Mutating a minibinder against Nocardia BetI

A helical protein surface poses a mixed chemical problem. Its nonpolar patches are best covered, while its charged and polar groups need new partners if a binder displaces their water. The target here is BetI, an HTH-type transcriptional regulator from Nocardia, and the binder is a 70-residue miniprotein. All structures and effects come from comparing computed models, and none is measured.

Target sequence: MDADFAERHRSVRAHALGTPRGRLIGAMVECVGARGFSTVTLTDIVGRAHVSRSTFYEHFGNKEHCFIEAVHTGVEIIRTRIAEELAHLPAEVDPRQRLATMISTFCSVVAAEPDFARLILVESLLVGDATAEFRDQAVDHFATLYRNFHDQARAVDPGIPALPDEVIALIPDAIGERTRRVLVREGAHRVPDMAPTFIEFANTVLGLAPVVARV

Starting binder: MFYSKYFANFMISLLERFGSLTEEEKELIKKIMQDPEYGREMFSIFLDYVSSGQFEEAKKEVLKYAREKS

Structure prediction before any mutation:
Amino acid sequence: MDADFAERHRSVRAHALGTPRGRLIGAMVECVGARGFSTVTLTDIVGRAHVSRSTFYEHFGNKEHCFIEAVHTGVEIIRTRIAEELAHLPAEVDPRQRLATMISTFCSVVAAEPDFARLILVESLLVGDATAEFRDQAVDHFATLYRNFHDQARAVDPGIPALPDEVIALIPDAIGERTRRVLVREGAHRVPDMAPTFIEFANTVLGLAPVVARV
Amino acid sequence: MFYSKYFANFMISLLERFGSLTEEEKELIKKIMQDPEYGREMFSIFLDYVSSGQFEEAKKEVLKYAREKS
């Protein structure tokens, strides 16, 4: 993992932990990572965050509300890191480079934040419809990025076929589910090993990868 | 809320790499970022345009949204 990337990532968490609300979200992430959401109690959360129950209720209506905000925070961290890495690329960079950067950064953030990754990819599907819907909305933002990269590529090479939005949307769905399986079965540190496979898959679906040399 | 200052500063810093912001524009962005729903939506707009490489449009669309919600 790039040392500059890691430092920026730690800075976000350090800022969050400097406030009561940030400490509560951090405590939620850690408690869920250790025990799963269904077993986490308000006492666990406030004890780990070093705040009172009264302070908890100043920020959240219940533990589900706190969990939803932790999911929002984790998704925002991921999207922020991706946006930052993409912004370092030259404006005229090949769309395949943008796509590779996005996917590699996603995999790196998962490895750097295993508890947030588990909370987003595993626990959010188990807690309730609101958190599942927000996760789906986050995936839809990735689909928008794939659409944009595809449009940029087609503007340069009209031979690349147009694709329905629902075909493009399958890319983040597939990558997300494969990432969840790797995270659960092998550990978050293994997710970056998948980046070349995810990149090739996305390029293939979008019609950006070179066809294997044909005679 | 508690992350809003961090994300607002990130947004302002990145937008300024690609074009200046007036102090009035910075304060408007900071104000809207304090609203949990509006701030999140504005930040999402920013991320979509920046991630697509549309930096000048990112500034335009962020400020448009912020003025509409102010």

Each design mutates the reference, meaning the best binder so far. The first reference is the starting sequence, which the modelling cannot place reliably on the target.

Design 1. Phenylalanine goes in place of the binder's Tyr3, a loop residue with no assignable target contacts. In the model, this appears to impair binding. The variant has no dependable placement either, so the cost of removing the hydroxyl cannot be traced to an interaction. Tyr3 stays.

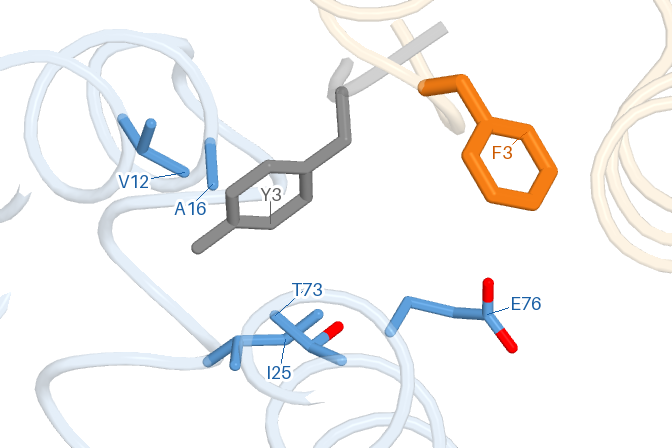
Phenylalanine in place of Tyr3 near target Val12, Ala16, Ile25 and Thr73, with the old side chain gray, the new one orange and target residues blue. In every panel, a dashed line is a polar contact in that particular model; the description keeps to bonds found in a majority of the models.

Design 2. Lysine in place of Leu47 comes with asparagine in place of Asp48, both in binder helix 3 and neither with known partners. This variant is predicted to bind worse than the reference. The pair makes the helix more positive, but the docking remains uncertain and neither mutation can be singled out. Both are dropped.

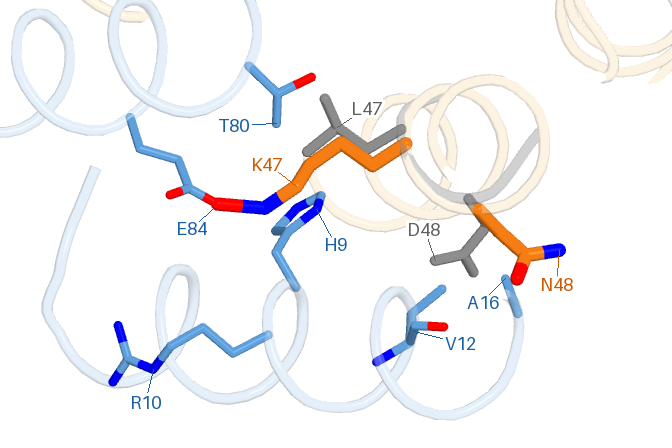
Lysine in place of Leu47 and asparagine in place of Asp48, with the binders superposed and target Arg10, Val12, Thr80 and Glu84 among the residues drawn.

Design 3. Serine goes in place of the binder's Tyr3, whose contacts are undefined. The resulting binder is predicted to grip the target less firmly. Exchanging the ring for a small polar group produces no settled complex, and there are no contacts to explain the decline. The reference is unchanged.

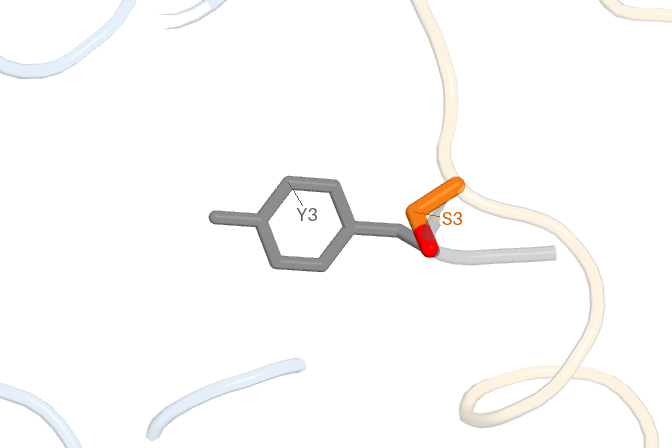
Serine in place of Tyr3, with the binders superposed and no target residue near enough to draw.

Design 4. Methionine goes in place of Leu47 in binder helix 3, where no partner can be assigned. The computed effect on binding is unfavorable. Methionine is still nonpolar, though unbranched and more flexible; with the placement unresolved, it is unclear whether that matters. Leu47 is retained.

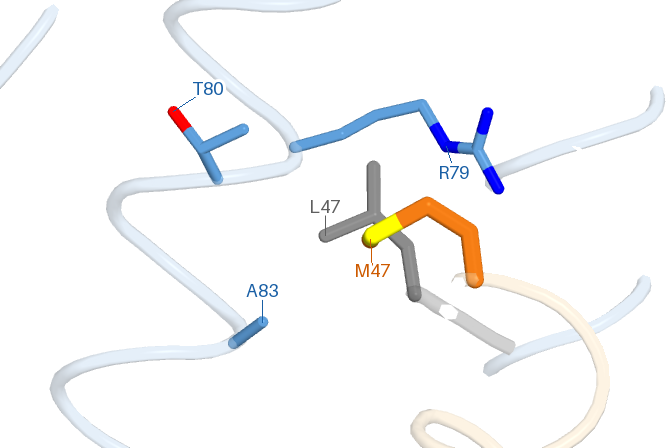
Methionine in place of Leu47 beside target Arg79, Thr80 and Ala83.

Design 5. Lysine in place of the binder's Leu47 now appears alone, again without known contacts for the leucine. The predicted verdict is reduced binding, and the complex stays ill-defined. Lysine is therefore unfavorable even without the asparagine of design 2. Since methionine also loses, charge cannot be the whole explanation, and Leu47 stays.

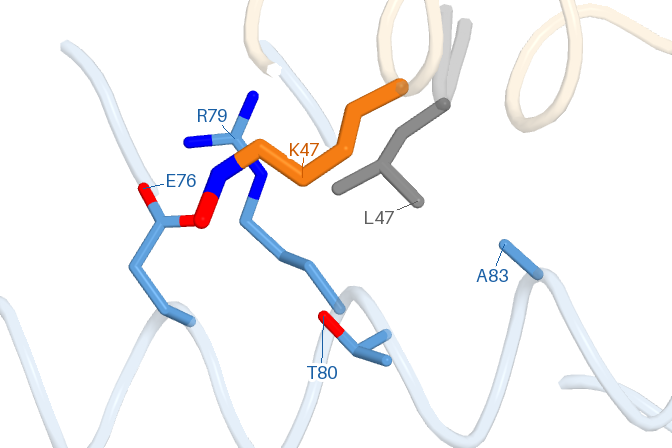
Lysine in place of Leu47 beside target Glu76, Arg79, Thr80 and Ala83.

Design 6. Glycine goes in place of Ser44, another residue of binder helix 3 with no established partner. The variant is expected to be a worse binder than the reference. No reliable arrangement emerges. Glycine removes a hydroxyl and tends to loosen helices, either of which might contribute, and the mutation is set aside.

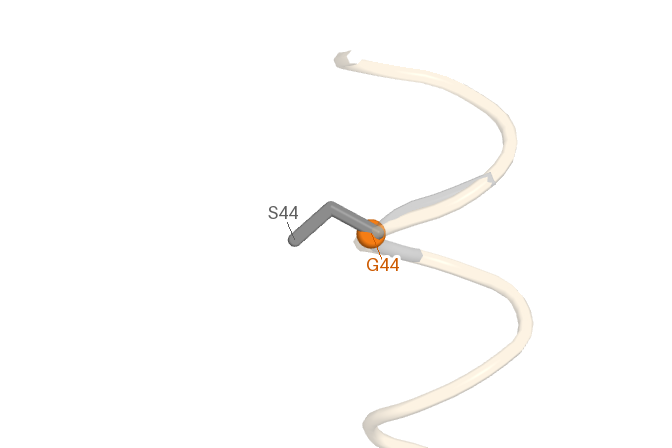
Glycine in place of Ser44, with the binders superposed and no target residue within drawing range.

Design 7. Serine goes in place of Arg17 in binder helix 1, whose contacts are likewise unknown. As modelled, the change weakens binding. A long, positive hydrogen-bond donor is gone, but the docking is too uncertain to tie the result to any target residue. Arg17 is kept.

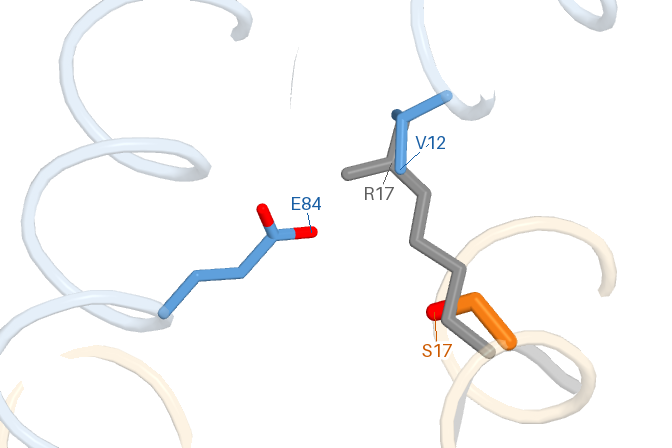
Serine in place of Arg17, with the binders superposed and target Val12 and Glu84 drawn.

Design 8. Glutamate goes in place of Phe2, in the binder's N-terminal loop, where the ring has no identifiable partner. This variant is predicted to bind better. The binder now takes a defined position, with Glu2 resting against Thr19 in a target loop. An acid may suit this polar spot near target Arg21 better than a phenyl ring does, although no salt bridge is seen. This design becomes the reference.

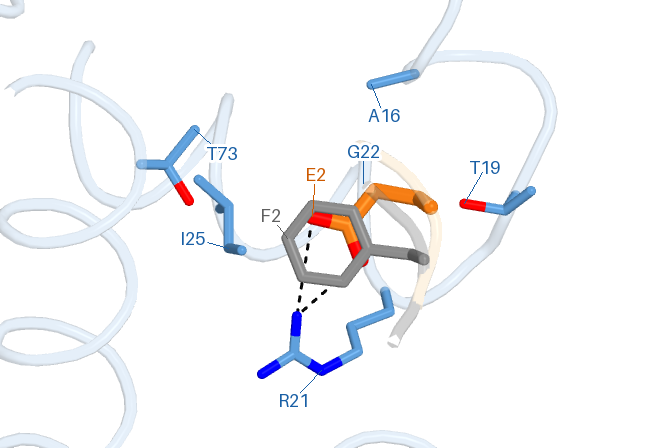
Glutamate in place of Phe2 among target Ala16, Thr19, Arg21, Gly22, Ile25 and Thr73.

Design 9. Leucine goes in place of Tyr6, which lies in binder helix 1 and leans on target Val12. The resulting binder is predicted to hold the target far less firmly. The defined docking disappears. Leucine is nonpolar but shorter, with neither a flat ring nor a hydroxyl, so the position seems to need more than hydrophobicity. Tyr6 stays.

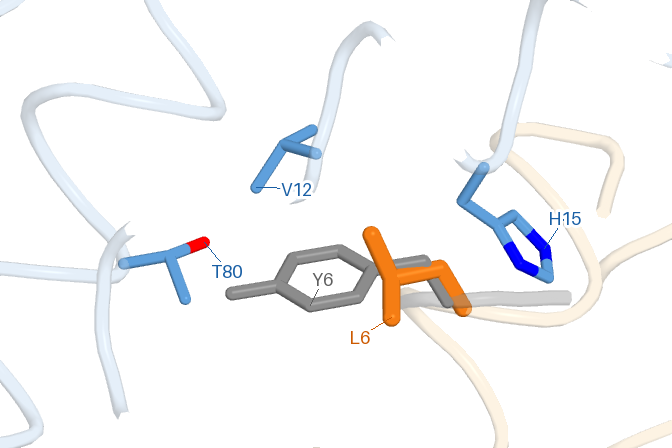
Leucine in place of Tyr6, overlaid near target Val12, His15 and Thr80.

Design 10. Glutamine in place of Arg40 is combined with alanine in place of Asp48, both in binder helix 3. Arg40 forms a salt bridge with target Glu69 and both hydrogen-bonds to and lies against target His72. Asp48 pairs with target Arg79 and hydrogen-bonds to target His141. The computed effect is strongly unfavorable. The binder no longer settles on the target, plausibly because neutral side chains cannot replace the charge pairing. The loss cannot be divided between the mutations, and neither is kept.

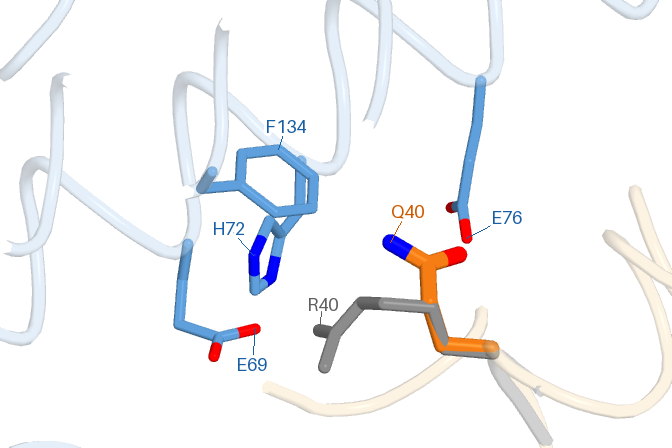
Glutamine in place of Arg40, overlaid near target Glu69, His72, Glu76 and Phe134.

Design 11. Asparagine goes in place of the binder's Tyr3, which in this reference is nestled against target Val12, Ala16, Ile25 and Thr73. The predicted verdict is improved binding. Asn3 sits against target Thr19, and the binder shifts. Its Phe7 leaves target Glu76 and Ile77 for Ala16, and its Tyr6 comes off Val12. The backbone of binder Ser44 gains a hydrogen bond to target Arg79, while binder Arg40 approaches the like-charged target Arg21. The gain may come from this reseating as a whole. Smallness alone is a doubtful explanation, since serine loses here in design 3, albeit before Glu2 is present. Asn3 is carried forward.

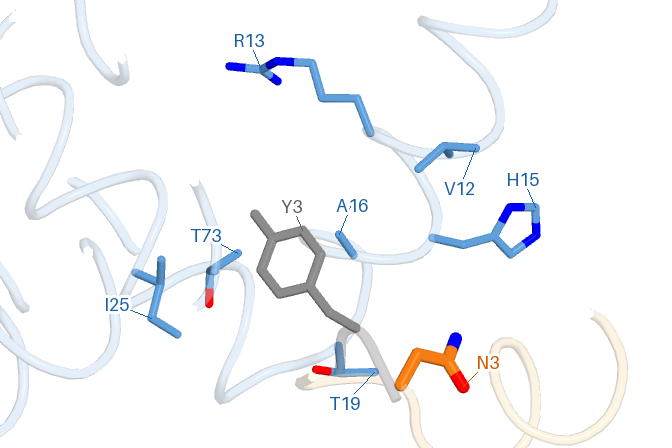
Asparagine in place of Tyr3 near target Val12, His15, Ala16, Thr19, Ile25 and Thr73.

Design 12. Lysine goes in place of Phe55, which sits in binder helix 4 and covers target Ala87. The variant is expected to be a much worse binder than the reference. Its position on the target becomes indeterminate. An alanine methyl offers nothing to a charged amine, and nearby target Arg98 could repel one, so a nonpolar cover is probably what this patch needs. Phe55 is retained.

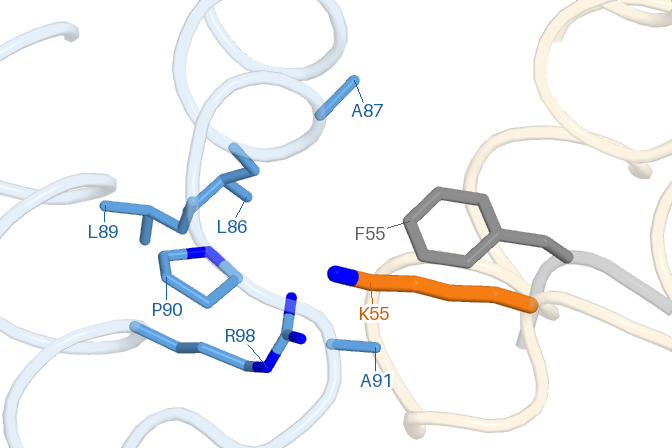
Lysine in place of Phe55, overlaid near target Leu86, Ala87, Ala91 and Arg98.

Design 13. Methionine goes in place of Gln54, a binder loop residue that only grazes target Asn148. In the model, this appears to enhance binding. Met54 brushes target Asn148 and Gln152, while binder Asn3 loses its packing on target Thr19. Such faint contacts do not explain the gain well, though methionine may be easier than an amide to shield from water at the rim. This design becomes the reference.

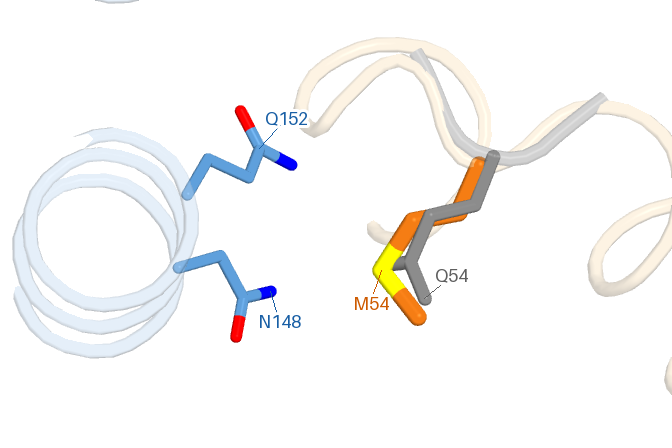
Methionine in place of Gln54 beside target Asn148 and Gln152.

Design 14. Histidine goes in place of the binder's Arg40, which bridges to target Glu69 and engages target His72 but also lies close to the positive target Arg21. This variant is expected to bind worse. His40 still rests on His72 and avoids the like-charge approach, but the salt bridge and hydrogen bond are gone. Those bonds seem to outweigh the repulsion, a reading consistent with design 10. Arg40 stays.

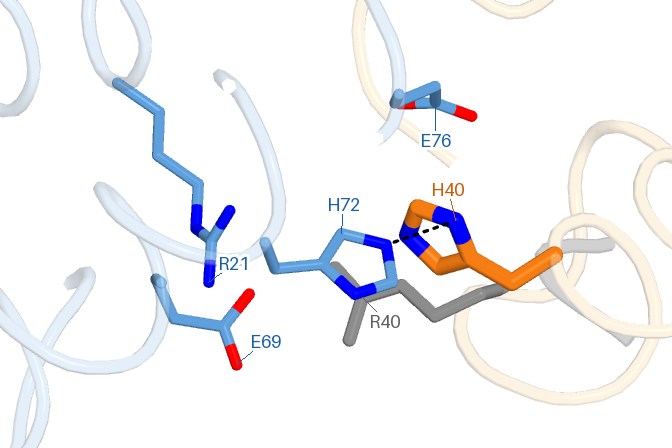
Histidine in place of Arg40 among target Arg21, Glu69, His72 and Glu76.

Design 15. Serine goes in place of the binder's Met54, which lightly touches target Asn148 and Gln152. The resulting binder is predicted to grip less firmly. Ser54 makes no lasting contact with the target. As methionine outperforms both glutamine and serine, length and nonpolar character may both count here, though the structural evidence is thin. Met54 is kept.

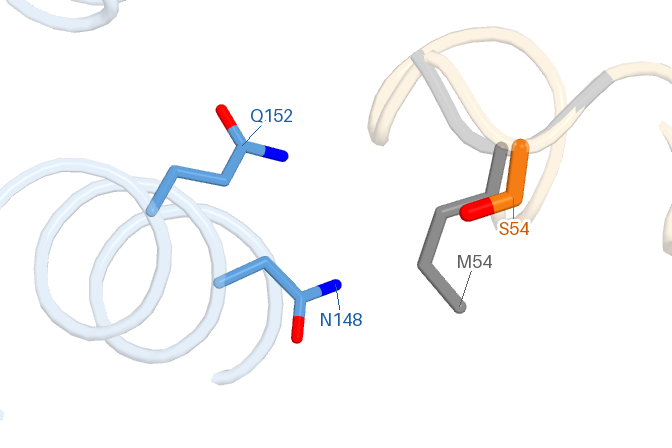
Serine in place of Met54 near target Asn148 and Gln152.

Design 16. Aspartate goes in place of Phe43, whose ring extends from binder helix 3 onto target Thr80. The computed effect is strongly unfavorable. No trustworthy complex remains. Aspartate gives up the ring's packing surface and would bring a negative charge near target Glu76, and both probably hurt. The mutation is discarded.

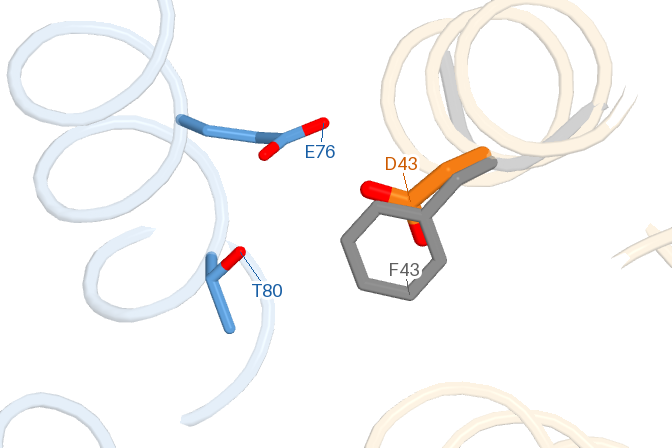
Aspartate in place of Phe43, overlaid near target Glu76 and Thr80.

Design 17. Phenylalanine in place of Pro36 accompanies tyrosine in place of Phe43, both in binder helix 3. Pro36 has no persistent target contact, while Phe43 lies on target Thr80. The predicted verdict is improved binding. Phe36 settles against target Arg21, and Tyr43 hydrogen-bonds to Thr80. Binder Glu2 and Asn3 both gain packing on target Thr19, while binder Phe7 leaves target Val12. Aromatic rings often sit well against arginine, and tyrosine adds a hydroxyl while keeping the ring that aspartate lacks. Either mutation could be responsible, and both are kept.

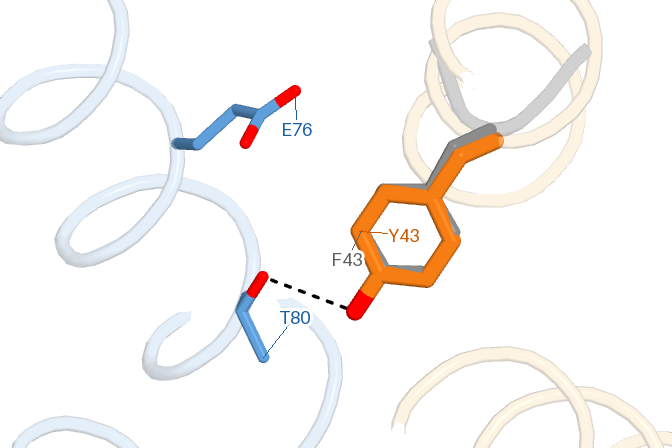
Tyrosine in place of Phe43 beside target Glu76 and Thr80.

Design 17 is the best overall, with a confidently modelled interface and far better predicted binding than the start. It carries Glu2, Asn3, Phe36, Tyr43 and Met54.

Final binder: MENSKYFANFMISLLERFGSLTEEEKELIKKIMQDFEYGREMYSIFLDYVSSGMFEEAKKEVLKYAREKS

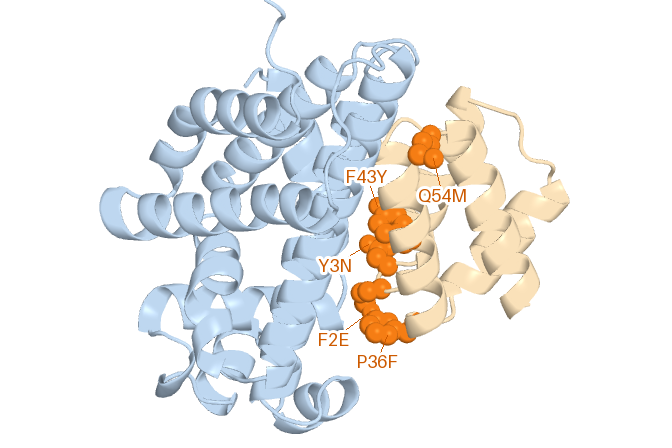
The whole final complex, with the target pale blue, the binder pale orange and side chains that differ from the start as orange spheres.

The predictions favor complementary charges along binder helix 3. Arg40 supplies a long cation for target Glu69 and His72, and Asp48 an acid for target Arg79 and His141, although Asp48 is never mutated alone. Between them, binder position 43 favors an aromatic ring at target Thr80. In the final model, binder Ser44 and Leu47 also engage target Arg79, and binder Phe36 covers target Arg21.

At the binder's N-terminus, the predictions favor polar Glu2 and Asn3, which meet target Thr19 and the backbone of target His15. Binder Tyr6 suits the neighboring target helix, ending up against His15 and hydrogen-bonded to Ser11. At the other end of the interface, binder Phe55 provides a nonpolar cover for target Ala87 and Ala91, and binder Arg17 hydrogen-bonds to target His88 and the Ala87 backbone. Methionine is preferred at binder position 54, though it has no clear contact in the final complex.

The changes to avoid, on these predictions, are charges in place of the binder's rings at 43 and 55, leucine in place of Tyr6, histidine in place of Arg40, and neutralizing Arg40 and Asp48 together.